Client: The target is a nuclear transport factor 2 family protein from Acidobacteriota: MPESRHHSEISPMKCLAPALAVSLLLLSNLSTYAQNQSSSDDSSAVRATVTNYIEAYYTGDAARMERTLHPHYLKQMIHADIPVRERTGAQMVQDVRANNAATLSEAQRSEQVIVLDISGSIASAKLVTPGWVDYMTLFKVDGHWKILSVVQRIDN

The starting design is a 91-residue minibinder: MPERYRGLTKIQLQMYIFNAAQEFVFDFGPELGVTPAEAARINELVRKEEYNELVEEMERVLERAYARNPALRERFSKMLRRVKELVAALD

The two are predicted to dock like this:
Amino acid sequence: MPESRHHSEISPMKCLAPALAVSLLLLSNLSTYAQNQSSSDDSSAVRATVTNYIEAYYTGDAARMERTLHPHYLKQMIHADIPVRERTGAQMVQDVRANNAATLSEAQRSEQVIVLDISGSIASAKLVTPGWVDYMTLFKVDGHWKILSVVQRIDN
Amino acid sequence: MPERYRGLTKIQLQMYIFNAAQEFVFDFGPELGVTPAEAARINELVRKEEYNELVEEMERVLERAYARNPALRERFSKMLRRVKELVAALD
């Protein structure tokens, strides 16, 4: 004798259980998606700051350079033949104004910007040019990513 | 061609020369007595990729600095030799 209660008990419970599982998976995926989008937005903003920094250097645009720098910016320059040298943000802005990198050819002014990691309000990035590599740290201040430190290997 | 520059691109070699010129003007310029006119000429020669003239200008500044302080020759002769080797590698 077939059990008539099976279709009643099975139908509501089976439908609700699969629907609940699908809803939980969608909520989990949506949460992961939202997290990835937020991280992608910060990644794009960090990349934009580093891009503004190198483009300002290549064009001699001191005001553009200054806008990328944290007030406590420090660059340490590694050049194998001499002791480690340092540049403050003010010195970097002055160097950009005076260094005439804007005269380099388009091929010489290449750059590759790599966002390495973002952890809340701090980040790290790598900037590669034909002549040097910058490892950078950034700090988000008042909604804007600023470059806080650079360790630069100058090739020779 | 010096062995250490084999496998480098023309662009990399040119940027190594640019790095040396920037170091000469900005980091060592005050110590070497690089004048504003000489700094501007060095930057111009790099821009025009006139590297033989760049070496001549750097050498002229260095010889003047050496005349005032002979001890500088030991420190800076390696830098000038490196620039000469980079320029030679571009040929």

Where do they meet?

Consultant: Mainly along the binder's first helix, which runs from target Gln108 and Pro130, past target Gly131 and Asp155, to target His79, Arg85 and Arg87. All the structures and binding effects we discuss are computed, not measured.

Client: Call the best design so far the reference. Is predicted binding lost with the binder substitution Tyr16Arg?

Consultant: No, it's preserved. Arginine on the first helix gives up tyrosine's contact with target Gly131, but still lies against target Asp155 and Asn156 and hydrogen-bonds to the latter's backbone. The starting design remains the reference.

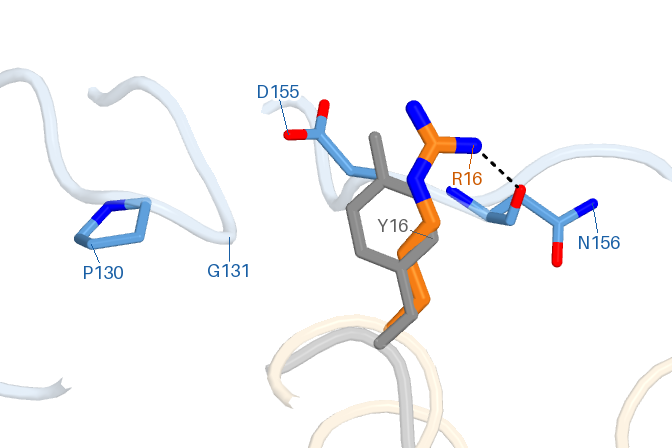
Tyr16Arg near target Gly131, Asp155 and Asn156, with the old side chain gray, the new one orange and target residues blue. Each close-up shows one of several predicted models, with close polar atoms joined by dashes; the discussion ignores those that don't recur across predictions.

Client: Assess whether Lys78Thr damages modelled binding.

Consultant: It doesn't; predicted binding is stable. The fourth helix loses lysine's salt bridge to target Asp81, and threonine finds no lasting partner, so that bridge seems dispensable. The reference stands.

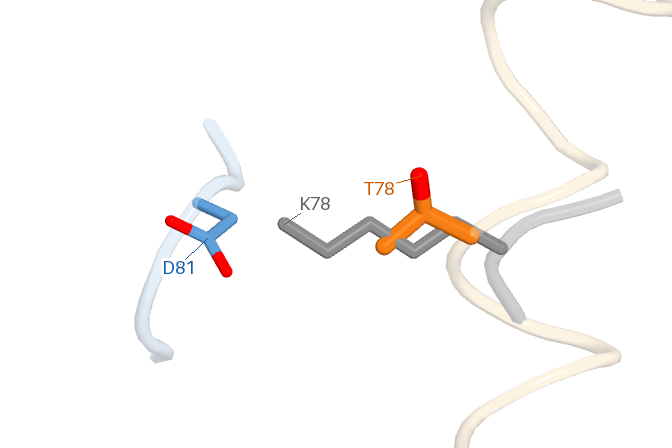
Lys78Thr beside target Asp81.

Client: With Ile11Ser, Asn19Asp and Arg82Leu, would you expect a stronger or weaker binder?

Consultant: Far weaker, by prediction, and the mutant cannot be placed reliably. In the reference, Ile11 rests on target Ala107, Gln108 and Pro130, Asn19 hydrogen-bonds to the target backbone at Gly131 and Asp155, and Arg82 pairs with target Asp81. Aspartate lacks asparagine's hydrogen-bond donor, which may matter, but no substitution can be singled out.

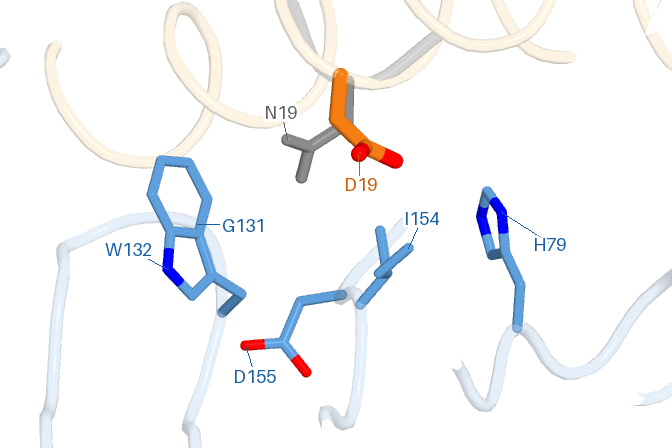
Asn19Asp, laid onto the reference pose, near target Gly131, Ile154 and Asp155.

Client: Indicate whether combining Phe26Gln, Asn43Arg and Lys48Glu raises, lowers or preserves predicted binding.

Consultant: Preserves it, so the reference stays. Position 26 trades packing against target Ala98 and Asn99 for a hydrogen bond to target Asp95. On the second helix, position 43, previously just grazing the target, bonds to its Asn100 and leans on its Thr103. Position 48 stays unengaged. Gains and losses may cancel.

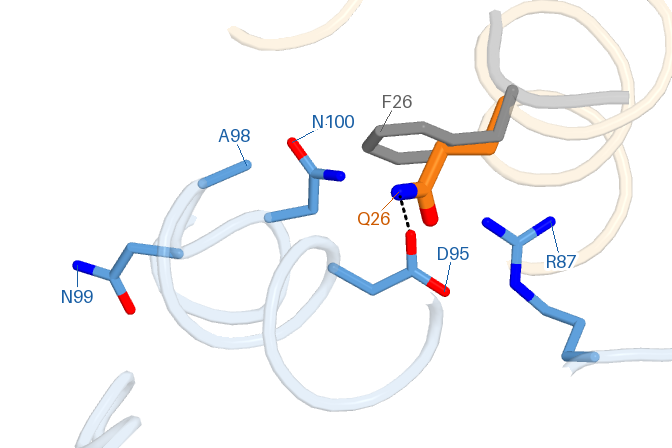
Phe26Gln among target Asp95, Ala98, Asn99 and Asn100.

Client: Should the Ala20Tyr mutant be considered a downgrade from the reference?

Consultant: No, a predicted upgrade, and it becomes the reference. Alanine on the first helix makes no lasting contact, whereas tyrosine reaches target His79, packing against it and forming a hydrogen bond. The larger side chain probably covers surface that alanine leaves unused.

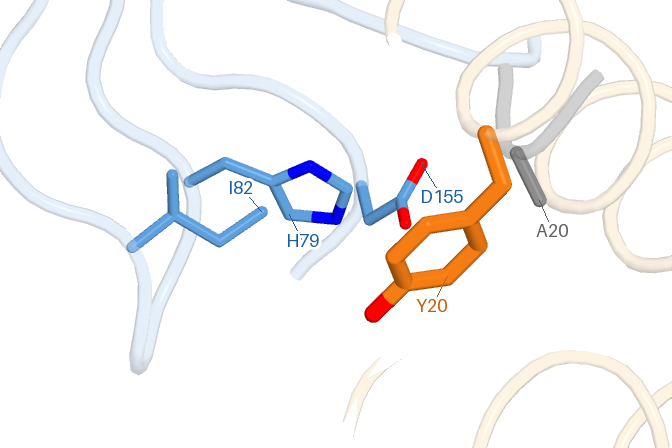
Ala20Tyr with target His79, Ile82 and Asp155.

Client: How does a mutant with Ile11Ser, Met15Phe and Glu23Asn fare against this reference?

Consultant: It is predicted to fare far worse, with no dependable bound arrangement. In the reference, Ile11 and Met15 pack around target Pro130, and Glu23 engages target His79 and Arg85. Lost nonpolar contact, a rigid ring or lost charge could each contribute. Ile11Ser is in both large setbacks so far, though never alone.

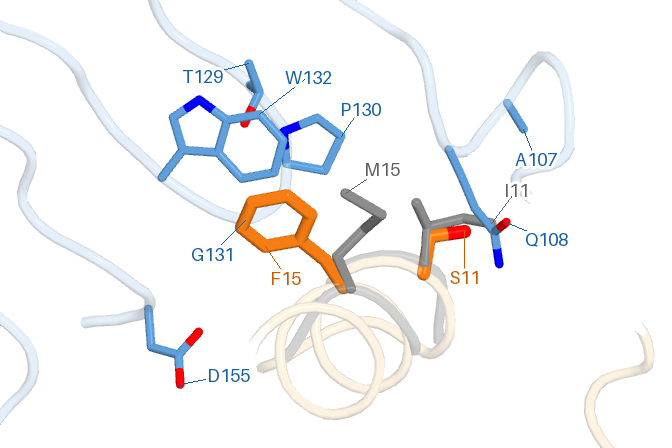
Met15Phe and Ile11Ser, laid onto the reference pose, near target Gln108, Pro130 and Trp132.

Client: Is binding expected to be lost with Leu86Ile?

Consultant: No, it's preserved in the prediction. Neither side chain at this fourth-helix position holds a target contact, and their chemistry is similar. The reference keeps leucine.

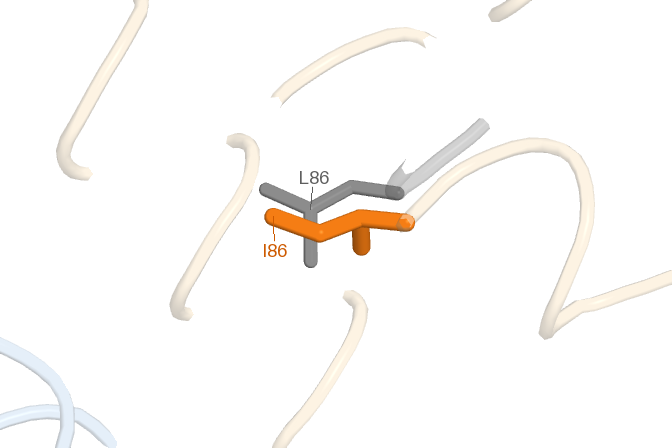
Leu86Ile, with no target residue close enough to draw.

Client: Assess whether Gln14Glu, Tyr16Asn and Asp27Lys together damage binding.

Consultant: They do; predicted binding suffers badly, and the mutant's placement is uncertain. In the reference, Gln14 bonds to target Gln108, Tyr16 lies on target Gly131 and Asp155, and Asp27 pairs with target Arg85 and Arg87. Lysine facing those arginines is plausibly repelled, though the other substitutions may share the blame.

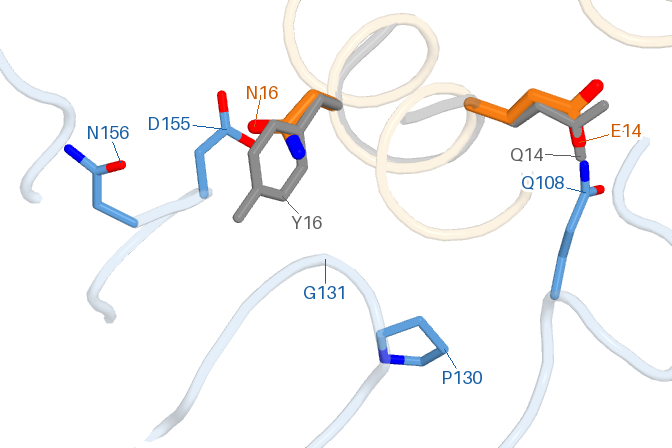
Tyr16Asn and Gln14Glu, laid onto the reference pose, near target Gln108, Gly131 and Asp155.

Client: If Tyr16Arg is made with Tyr20 now present, would you call the result stronger or weaker?

Consultant: Neither; predicted binding is comparable. Arginine again drops the contact with target Gly131, while keeping tyrosine's bond to the backbone of target Asn156. Binder Tyr20 loses its hydrogen bond to target His79, suggesting that bond isn't essential. The reference is unchanged.

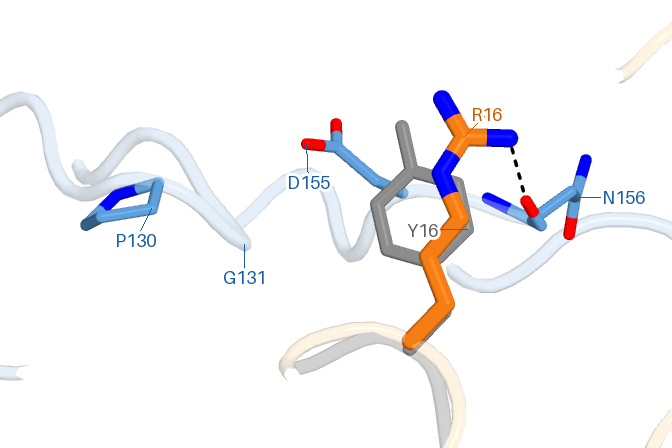
Tyr16Arg beside target Gly131, Asp155 and Asn156.

Client: Does Gln12Glu raise, lower or preserve computed binding?

Consultant: Preserves it. Glutamine on the first helix only brushes target Pro130. Glutamate sits against it, but the new charge finds no target partner. It isn't carried forward.

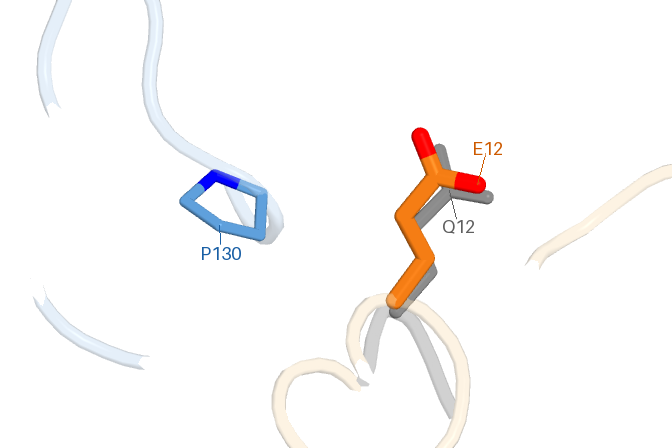
Gln12Glu next to target Pro130.

Client: Would the mutant with Met15Ala, Tyr20Gly and Phe26Asn count as a downgrade?

Consultant: Yes, a large predicted downgrade. Met15 spans target Leu104, Gln108, Pro130 and Trp132, while alanine reaches only the proline. Glycine abandons target His79, and Asn26 loses the ring's packing against target Asp95, Ala98 and Asn100. Stripping so much contact from one helix probably adds up, and glycine may also loosen the helix.

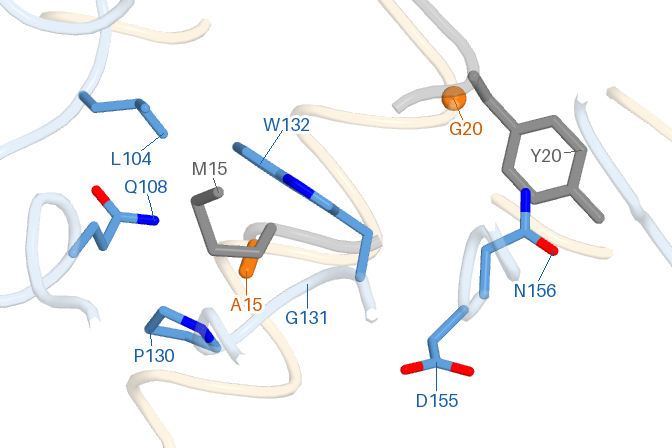
Met15Ala and Tyr20Gly with target Leu104, Pro130, Trp132 and Asn156.

Client: Briefly, how does Phe18Leu fare against the reference?

Consultant: It fares far worse in the prediction. Phenylalanine on the first helix rests on target Ala101 and Leu104; leucine shifts to target Thr103 and Leu104. Its branched shape may fit less well, but this modest shift doesn't explain so large a drop.

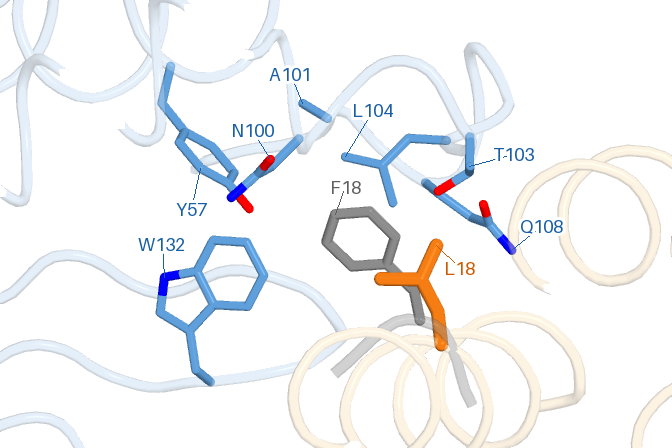
Phe18Leu among target Ala101, Thr103, Leu104 and Trp132.

Client: Is binding lost with Gln14Asn, Glu23Tyr and Phe26Ile?

Consultant: Yes, predicted binding declines sharply. The shorter Asn14 loses the hydrogen bond to target Gln108. Tyr23 lies against target Met77 and Ile154, giving up glutamate's bond to target His79 and salt bridge to target Arg85. Ile26 hardly reaches the surface that phenylalanine covers. Losing the acid is a plausible cause, but it isn't isolated.

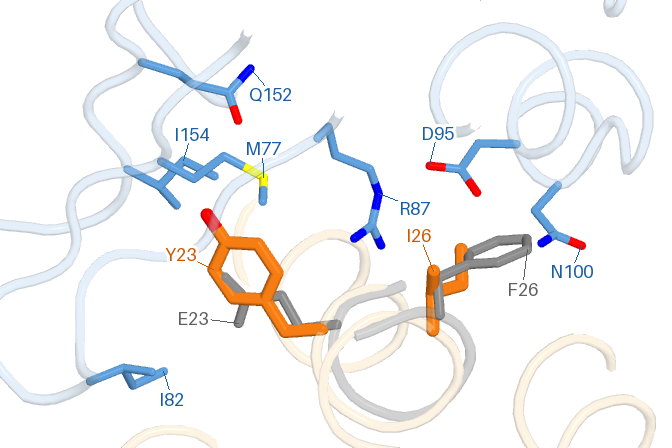
Glu23Tyr and Phe26Ile near target Met77, Arg87, Asp95 and Ile154.

Client: Assess whether the combination of Tyr20Leu, Glu23Asp and Val46Asn damages binding.

Consultant: It doesn't; computed binding is stable, and the reference stays. Leu20 contacts target Asn156 instead of His79, so another bulky side chain can apparently serve here. Asp23 keeps the bond to target His79 but not the bridge to target Arg85. Position 46, on the second helix, skims target Thr103 either way.

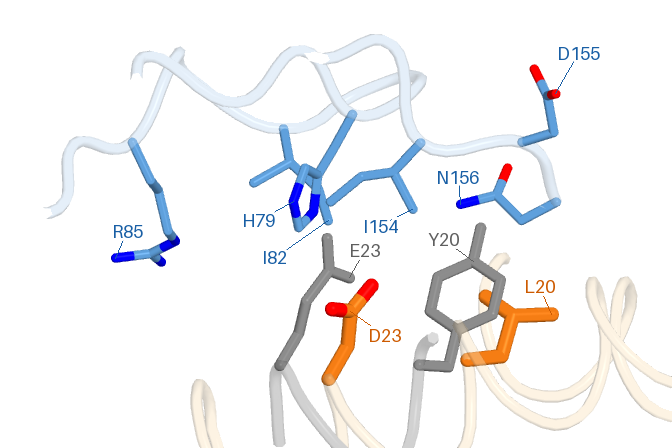
Glu23Asp and Tyr20Leu with target His79, Arg85 and Asn156.

Client: Would Phe18Asn, Glu23Asp and Phe26Val give a stronger or weaker binder?

Consultant: Stronger, as modelled, and this mutant becomes the reference. Asn18 leaves target Ala101, stays against target Leu104 and adds a hydrogen bond to target Thr103, which neither a phenylalanine nor a leucine side chain can offer. Asp23 holds both target His79 and Arg85, while Val26 largely withdraws from the surface. Binder Asn43 and Val46 also settle against target Thr103. A better fit around that threonine may explain the gain, but the credit belongs to the set.

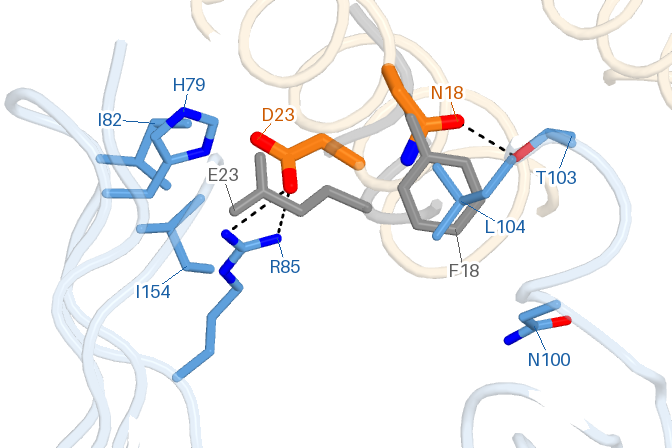
Phe18Asn and Glu23Asp with target His79, Arg85, Thr103 and Leu104.

Client: Indicate whether Glu50Arg raises, lowers or preserves predicted binding.

Consultant: Lowers it, so the reference keeps glutamate. This binder loop position has no persistent target contact with either side chain, and the contacts don't account for the decline.

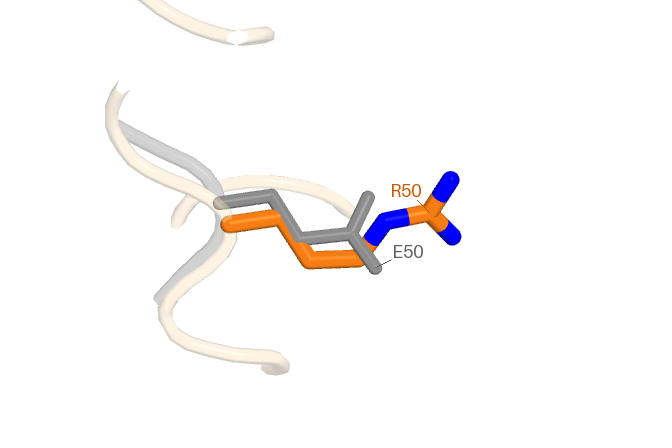
Glu50Arg, with no target residue near enough to show.

Client: Is the mutant with Ile11Val, Met15Ala and Lys48Asp a downgrade?

Consultant: No, essentially a lateral move in the prediction, and it isn't kept. Val11 retains isoleucine's contacts with target Ala107, Gln108 and Pro130. Ala15 loses target Leu104, Gly131 and Trp132, and position 48 remains unengaged. Methionine thus seems dispensable here, which cautions against blaming Met15Ala alone for the earlier drop.

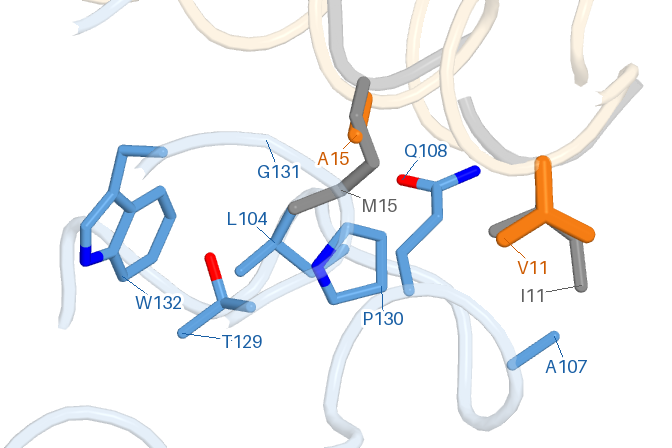
Met15Ala and Ile11Val near target Leu104, Gln108, Pro130 and Trp132.

Client: How does Asn19Gln fare compared with the reference?

Consultant: It is predicted to fare far worse, and no trustworthy bound position emerges. Asn19 bonds to the target backbone at Gly131 and Asp155 and nestles against target Ile154. Glutamine carries the same amide one carbon farther out. Backbone partners have little freedom to adjust, so length is probably critical.

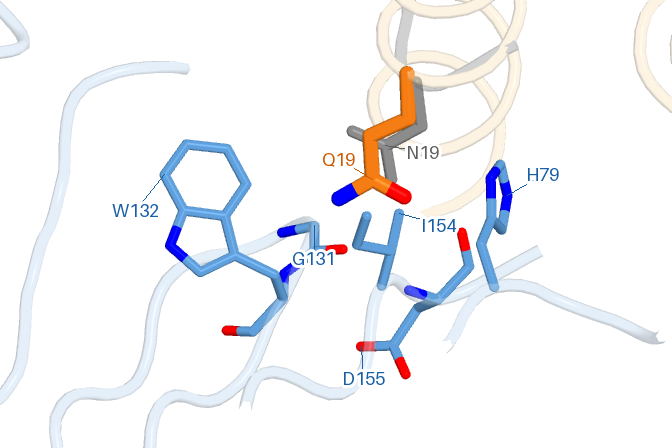
Asn19Gln, laid onto the reference pose, near target Gly131, Ile154 and Asp155.

Client: Which design is best overall?

Consultant: The one carrying Phe18Asn, Ala20Tyr, Glu23Asp and Phe26Val. It is predicted to bind far better than the start, with a confidently modelled interface. Its sequence is: MPERYRGLTKIQLQMYINNYAQDFVVDFGPELGVTPAEAARINELVRKEEYNELVEEMERVLERAYARNPALRERFSKMLRRVKELVAALD

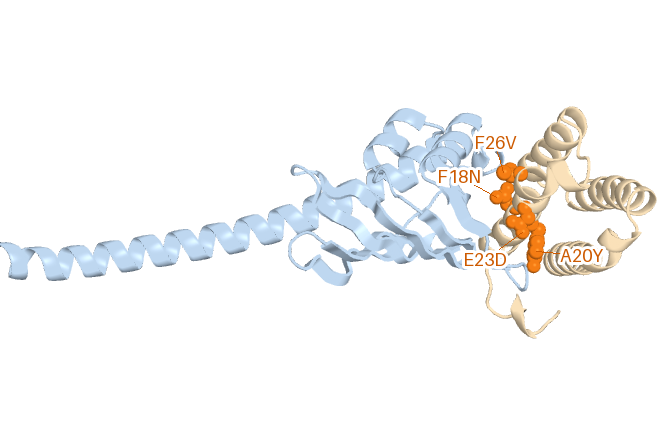
The whole final complex, with the target pale blue, the binder pale orange and side chains that differ from the start as orange spheres.

Client: What does this target want from a binder?

Consultant: The predictions favor an interface carried by the first helix, with asparagine at binder position 19 meeting the target backbone. They favor a bulky residue at 20, where tyrosine against target His79 gives the only gain traced to a single substitution. Acids at 23 and 27 appear to suit target His79, Arg85 and Arg87, while isoleucine or valine at 11 and glutamine at 14 suit the patch around target Gln108, though that evidence comes from combined substitutions. At 18, they favor asparagine facing target Thr103, at least alongside binder Asp23 and Val26.

There is latitude at binder positions 12, 78 and 86, for arginine at 16 and, depending on context, for smaller residues at 15 and 26. The predictions argue against Asn19Gln, Phe18Leu and Glu50Arg. Less certainly, they disfavor serine at 11, aspartate at 19, glycine at 20 and removing the negative charges that face the target's arginines.